Target, a STAS/SEC14 domain-containing protein from Marinicauda (possibly a single domain of it): MTDSQSRVDRTYLEDIDAVLVTIEGRREPGDIDVVWPPIIEKLEKHGTHRMILDVRSAHYEFDLTTAIDVFMRVATPLTGLALAIVIRPDQREVGIVMKTATRAFWNEAKLHTSIEEAVDWLDS

Starting minibinder: SAAEEEDARNPDLTDDEKALPRRIFEIAREYKAALLEFIARNGSDWRSMWDFAGEWLERRRRQ

Predicted starting complex, target first:
Amino acid sequence: MTDSQSRVDRTYLEDIDAVLVTIEGRREPGDIDVVWPPIIEKLEKHGTHRMILDVRSAHYEFDLTTAIDVFMRVATPLTGLALAIVIRPDQREVGIVMKTATRAFWNEAKLHTSIEEAVDWLDS
Amino acid sequence: SAAEEEDARNPDLTDDEKALPRRIFEIAREYKAALLEFIARNGSDWRSMWDFAGEWLERRRRQ
Repeated sequence: MTDSQSRVDRTYLEDIDAVLVTIEGRREPGDIDVVWPPIIEKLEKHGTHRMILDVRSAHYEFDLTTAIDVFMRVATPLTGLALAIVIRPDQREVGIVMKTATRAFWNEAKLHTSIEEAVDWLDS
Repeated sequence: SAAEEEDARNPDLTDDEKALPRRIFEIAREYKAALLEFIARNGSDWRSMWDFAGEWLERRRRQ
């Protein structure tokens, strides 16, 4: 049993038709196998292609090559998604990986510093 | 790409961070070609694509 799933919140926000995912704690590369399938299923359940991924409380202690591989896999089943990624200023590198890997697979993605910015971008 | 150009102009990024989108797109190009062949043969079910990605990226790491 791991803490990976218990530190992830997945909430559908009806008012903006988006899934809000909030990730906390230290993340390991294998966490994606636990964390991401339920996210994808939630997007399908609600029929939405809009998502806010808030990682400000997460710590990604991956080397860069590992981060690229991890988020390329995450992005593989995503298509037509508008992904707003909310980061701390010191998460710029992993943020660029998440954004770029997502954009590489027929999606839109942008980095934000607050939930309010993310919502504004999704509505624009 | 627009992502590469956007990051290249950010004065706060390191040289490695400015080159990062190009590196990701280069890896993605080879991978996407393999993914499209997989989809043509097997369909676009998300679980199948997830498993394919895991196998392909794991193989790439071992090379």

All structures and effects on binding described here are computed predictions, not measurements.

## Round 1

Q: What does p.Met49Arg do in the binder's third helix?

A: It is predicted to diminish binding. Met49 rests against the target's Pro77. Arginine keeps that contact and adds hydrogen bonds to the backbone of Thr76 and Pro77. Elsewhere, however, binder Arg23 lets go of target Thr65 and Ile68, and binder Tyr31 loses its hydrogen bond to Thr76. The new bonds may not repay those disturbances, and the starting design remains the running best.

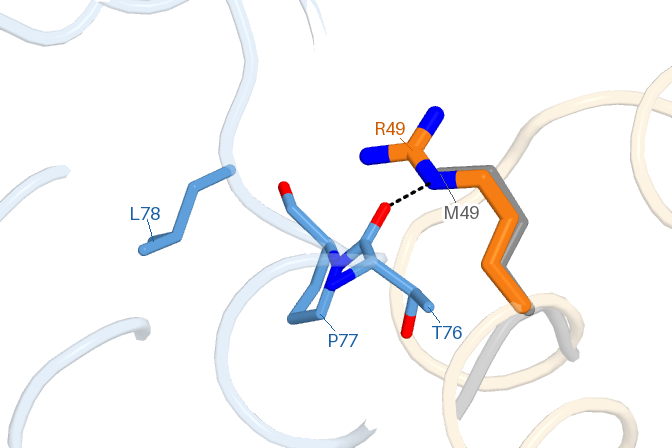
The p.Met49Arg swap beside target Thr76, Pro77 and Leu78, with the old side chain in gray, the new in orange and target residues in blue. Throughout, dashed lines are the polar contacts of just the one model drawn; only those that persist from model to model count as bonds in the text.

## Round 2

Q: How does p.Trp50Tyr fare at the neighboring position?

A: The design ranks worse, so Trp50 stays. Tryptophan lies among target Ile32, Trp36, Ile40, Arg73, Val74 and Pro77, with hydrogen bonds to Asp33 and Arg73. Tyrosine keeps those bonds and adds one to the Ile32 backbone, but loses Trp36, Ile40, Val74 and Pro77. Its polar hydroxyl may hold the ring in a position that suits this largely nonpolar pocket poorly.

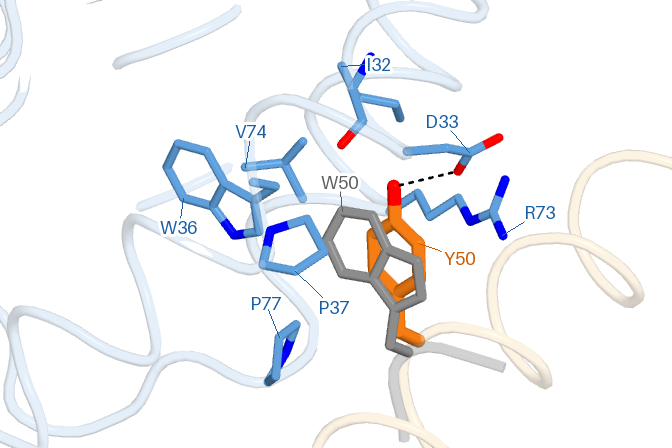
The p.Trp50Tyr swap among target Ile32, Asp33, Trp36, Pro37, Arg73, Val74 and Pro77.

## Round 3

Q: What follows from enlarging a ring in the binder's second helix with p.Phe25Trp?

A: The swap is predicted to be tolerated, without gain. Phe25 covers target Thr100 and Ala104, and tryptophan reaches Arg103 as well. Phenylalanine probably already covers the useful surface over these small residues, and it stays.

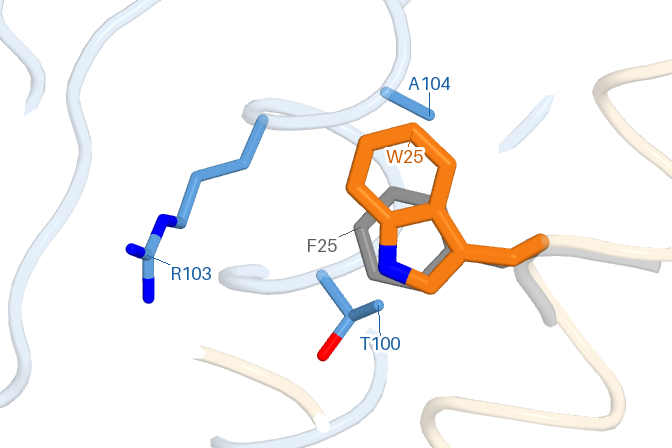
The p.Phe25Trp swap next to target Thr100, Arg103 and Ala104.

## Round 4

Q: What happens when p.Glu17His removes a negative charge from the second helix?

A: Predicted binding hardly changes. Glu17 forms a salt bridge with target Arg92, whereas histidine hydrogen-bonds to that arginine and leans against both it and Ile96. One polar pairing seems to substitute for the other, and the running best keeps its glutamate.

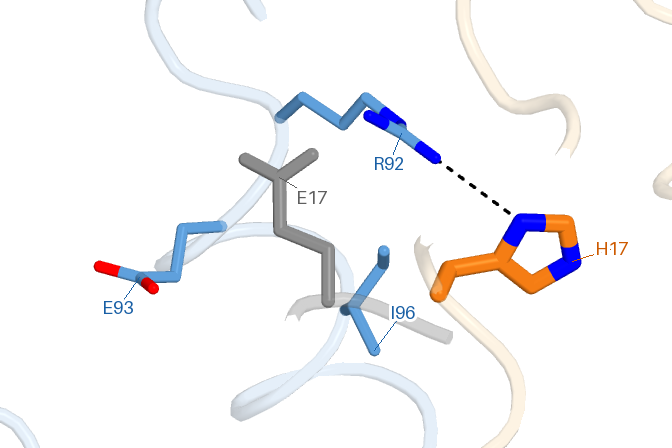
The p.Glu17His swap near target Arg92, Glu93 and Ile96.

## Round 5

Q: What is the effect of p.Tyr31Leu, midway along the second helix?

A: It is predicted to boost binding. Tyr31 touches target Met72, Thr76 and Phe105 and hydrogen-bonds to Thr76, while leucine retains only Phe105. Around it, though, binder Ile24 reaches target Ala101, binder Ala28 meets Phe105, and binder Asp51 forms a salt bridge with Arg73, while a few other contacts fade. A smaller nonpolar side chain may let the helices settle more snugly, outweighing the lost hydrogen bond. The Leu31 design becomes the running best.

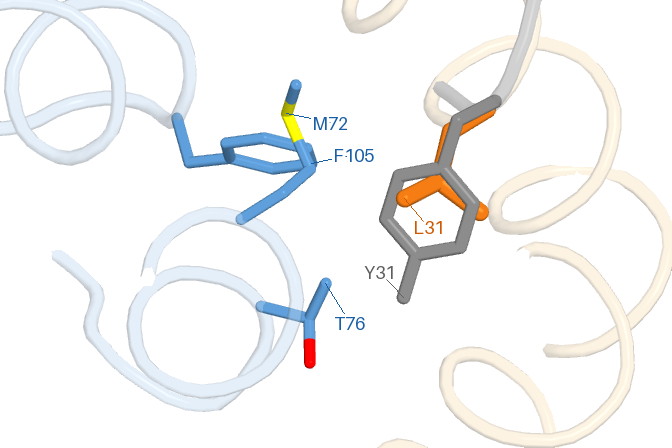
The p.Tyr31Leu swap with target Met72, Thr76 and Phe105.

## Round 6

Q: With Leu31 in place, how does the binder respond to p.Met49Arg?

A: This time it ranks about level with the running best. Met49 now only grazes target Thr76 and Pro77, and arginine again bonds to their backbone. Meanwhile binder Trp50 loses its hydrogen bond to Asp33, and binder Asp51 its salt bridge to Arg73. In both backgrounds the added bonds come with losses elsewhere, which may explain why neither shows a gain. Met49 is retained.

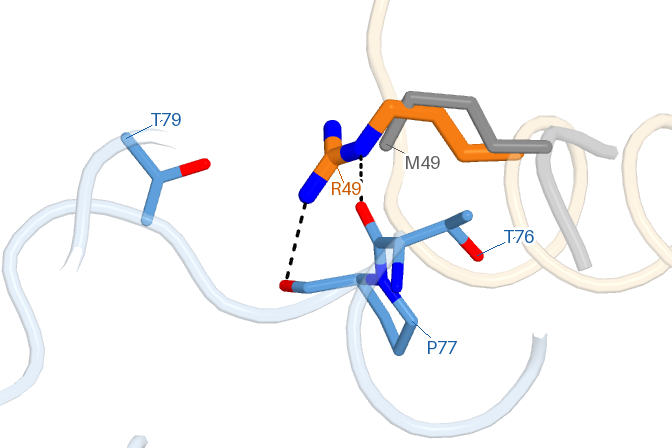
The p.Met49Arg swap alongside target Thr76, Pro77 and Thr79.

## Round 7

Q: How does p.Asp7Ala, in the binder's first helix, affect the prediction?

A: It leaves predicted binding essentially unchanged. In the running best, Asp7 pairs with target Arg103, and alanine makes no lasting contact. The salt bridge may be worth little because binder Glu6 can pair with the same arginine. The swap is not carried forward.

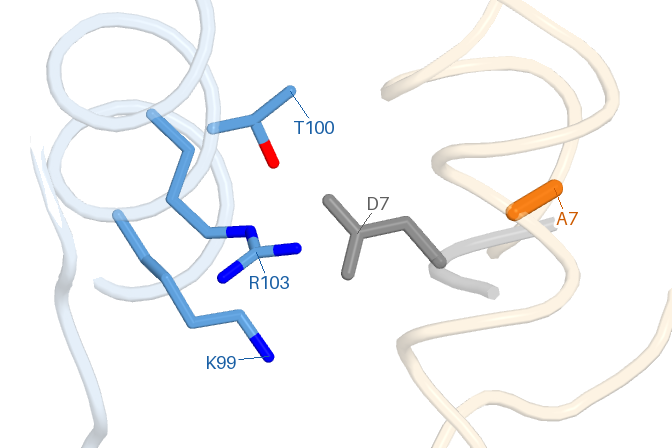
The p.Asp7Ala swap near target Lys99, Thr100 and Arg103.

## Round 8

Q: What comes of p.Pro21Val, early in the second helix?

A: The design comes out ahead in the prediction. Pro21 sits against target Ile96. Valine meets Thr100 instead, and binder Leu20 also leaves Ile96, so the contacts alone do not explain the gain. Valine may fit this surface better, and it restores the backbone NH that proline lacks, which could steady the helix. Val21 joins Leu31 in the running best.

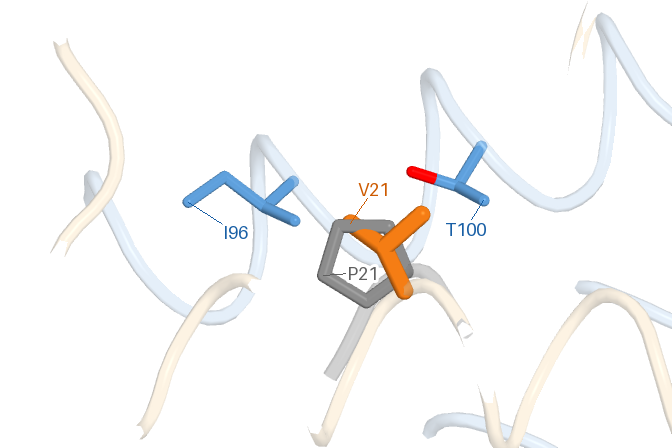
The p.Pro21Val swap with target Ile96 and Thr100.

## Round 9

Q: One helical turn further on, what does p.Ile24Phe do?

A: It is predicted to be severely damaging. Ile24 nestles among target Ile68, Val97, Thr100 and Ala101. Phenylalanine touches all of these plus Met72, but binder Leu20 loses Val97 and binder Arg23 loses its hydrogen bond to Thr65. The rigid ring is probably too bulky for a hollow that isoleucine already fills, and pushes the neighboring part of the helix away. Ile24 stays.

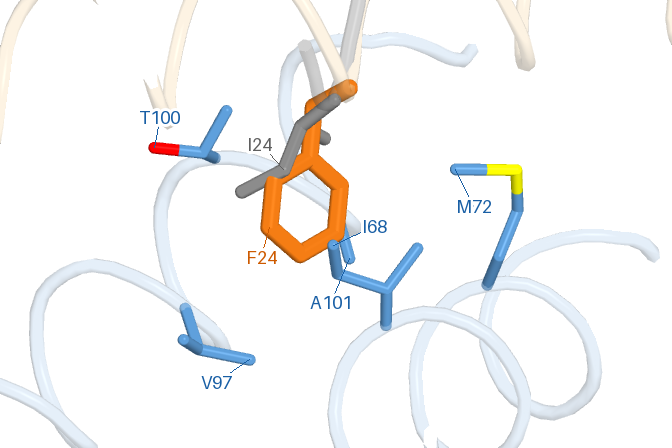
The p.Ile24Phe swap among target Ile68, Met72, Val97, Thr100 and Ala101.

## Round 10

Q: What happens when p.Glu58Pro puts a proline late in the third helix?

A: The ranking barely moves. Glu58 has no persistent target partner, and proline merely brushes Asp69. Binder Ala53 gains contact with target Arg73, and binder Arg61 with Thr65. Proline usually disrupts a helix, but so near the chain's end a distortion may cost little. The running best is unchanged.

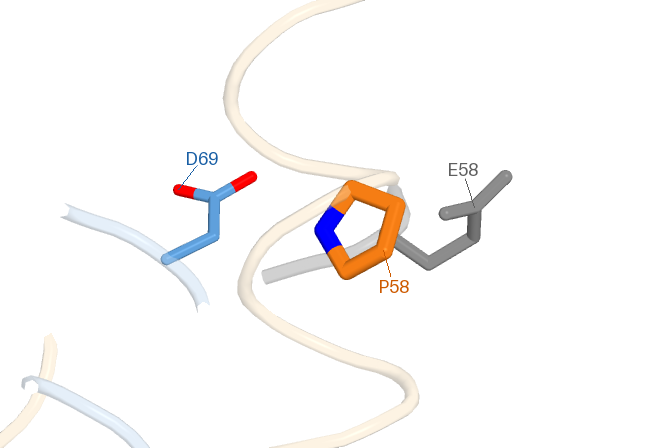
The p.Glu58Pro swap near target Asp69.

## Round 11

Q: Does p.Asn10Asp, in the loop after the binder's first helix, alter the result?

A: The two designs are predicted to bind about equally well. Neither asparagine nor aspartate engages the target here, so the added charge presumably finds no partner. Distant binder Met49 slips off target Pro77 without evident cost. Asn10 remains.

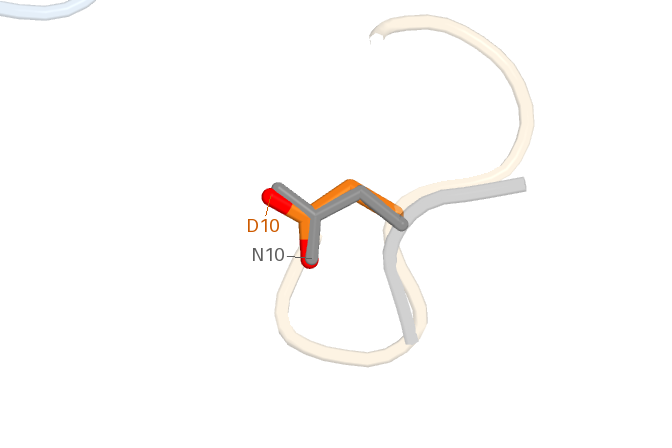
The p.Asn10Asp swap, with no target residue close enough to be drawn.

## Round 12

Q: How does the binder fare with p.Trp50Phe?

A: The swap is predicted to be tolerated, with no improvement. Phenylalanine gives up target Trp36, Val74 and the hydrogen bond to Asp33. It still touches Ile32, Asp33, Arg73 and Pro77 and keeps the backbone bond to Arg73, which binder Ala53 now also contacts. Smaller size alone is therefore unlikely to explain round 2. Tyrosine's hydroxyl or its loss of Pro77 is a likelier cause, although the backgrounds differ. Trp50 is kept.

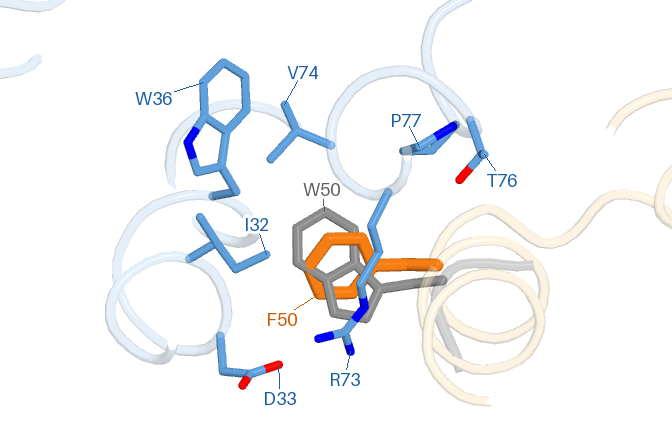
The p.Trp50Phe swap among target Ile32, Asp33, Trp36, Arg73, Val74, Thr76 and Pro77.

## Round 13

Q: What does shortening an acidic side chain with p.Glu6Asp do in the first helix?

A: The prediction is neutral. Glu6 forms a salt bridge with target Arg103, which the shorter aspartate scarcely reaches. Together with round 7, this suggests that neither binder acid is individually needed at that arginine. Glu6 stays in the running best.

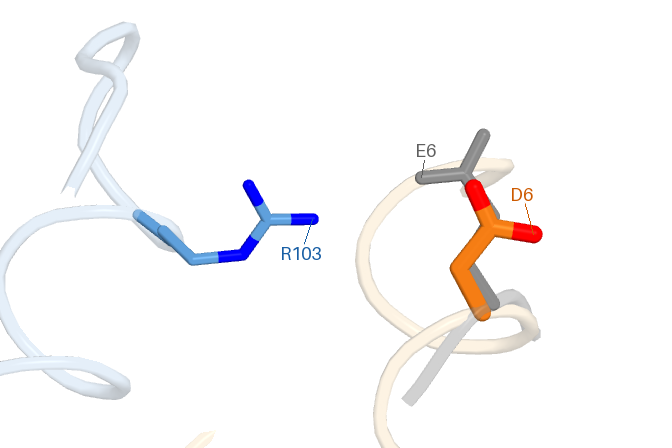
The p.Glu6Asp swap beside target Arg103.

## Round 14

Q: What is the result of trimming the second helix with p.Ile27Ala?

A: The design comes out level in the prediction. Alanine, like isoleucine, touches target Met72, although binder Ala28 and Leu57 lose their contact with that methionine. The extra bulk of Ile27 appears to contribute little, but removing it brings no benefit, so it is retained.

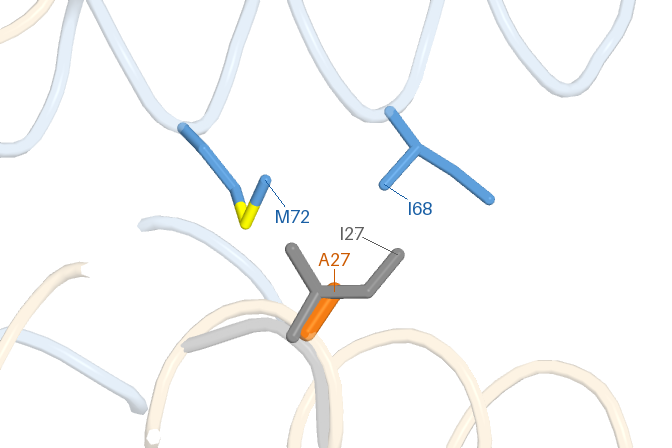
The p.Ile27Ala swap near target Ile68 and Met72.

## Round 15

Q: How does p.Lys32His play out further along the same helix?

A: It makes little difference to predicted binding. Lys32 stretches across target Phe105 and Trp106 and hydrogen-bonds to the Ala104 backbone. Histidine keeps only the Trp106 contact. The lysine's bond may be worth little because water competes well for such charged groups. The swap is set aside.

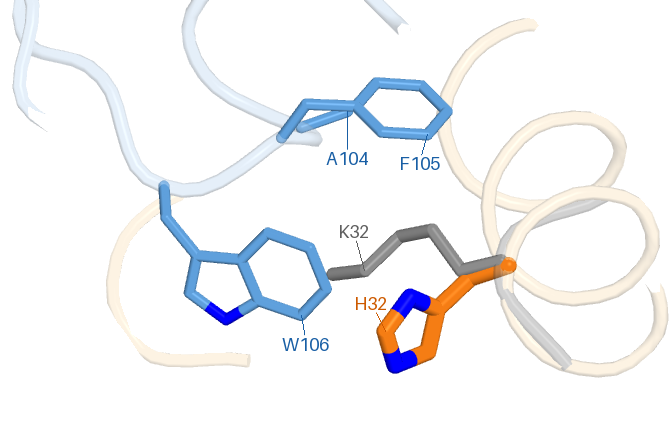
The p.Lys32His swap with target Ala104, Phe105 and Trp106.

## Round 16

Q: What happens when p.Ala28Trp places a large ring in the second helix?

A: It ranks about the same as the running best. Ala28 touches target Met72 and Phe105. Tryptophan adds Ala104 and Trp106 and hydrogen-bonds to the Ala104 backbone. Binder Lys32, however, loses its own bond to that backbone and its Phe105 contact, and binder Ile24 leaves Ala101. The ring seems largely to take over a neighbor's role, and Ala28 stays.

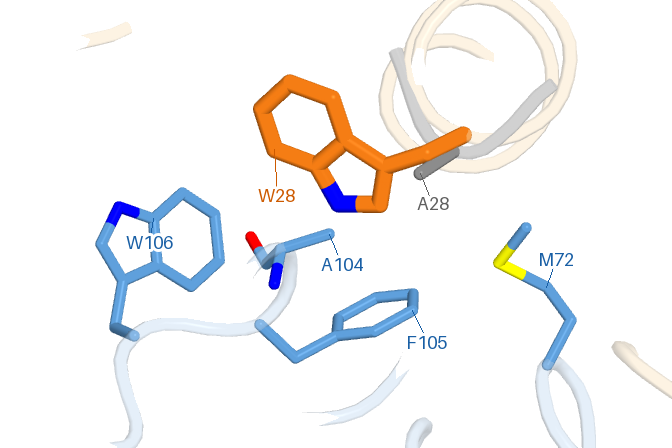
The p.Ala28Trp swap among target Met72, Ala104, Phe105 and Trp106.

## The resulting design

The overall best carries p.Pro21Val + p.Tyr31Leu. It is predicted to bind far better than the starting design, and its interface is modelled with confidence.

Final sequence: SAAEEEDARNPDLTDDEKALVRRIFEIARELKAALLEFIARNGSDWRSMWDFAGEWLERRRRQ

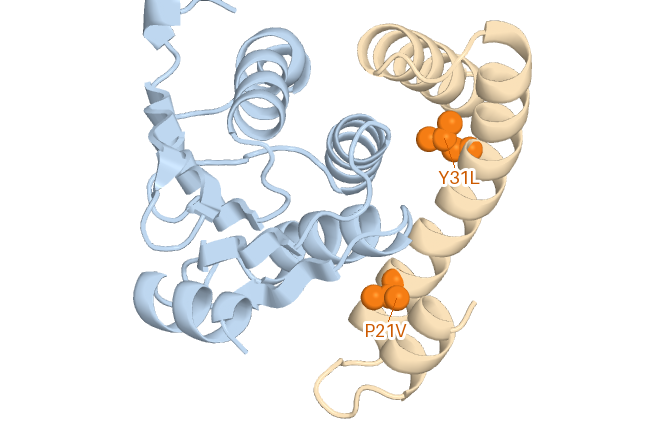
The whole final complex, with the target in pale blue, the binder in pale orange and the side chains that differ from the start as orange spheres.

## What this target wants

The predictions favor a closely fitted, mostly nonpolar face on the binder's second helix, laid over target Ile68, Met72, Val97, Thr100, Ala101 and Phe105. Binder position 24 is the most sensitive of those tested, suiting isoleucine far better than phenylalanine. Leucine is favored over tyrosine at 31, and valine over proline at 21. Extra bulk at 25 or 28 earns nothing, and 27 can be small.

On the binder's third helix, the predictions favor tryptophan or phenylalanine at 50, against target Ile32, Arg73 and Pro77. Binder Leu20, Trp46 and Leu57 extend the modelled interface, though their importance is untested. Charged contacts from binder positions 6, 7, 17 and 32 each look dispensable when changed singly.

The predictions argue against a bulky ring at binder position 24 and tyrosine at 31 or 50, and offer no support for arginine at 49. An added contact or hydrogen bond is no guarantee of better predicted binding here, particularly when it unsettles the residues around it.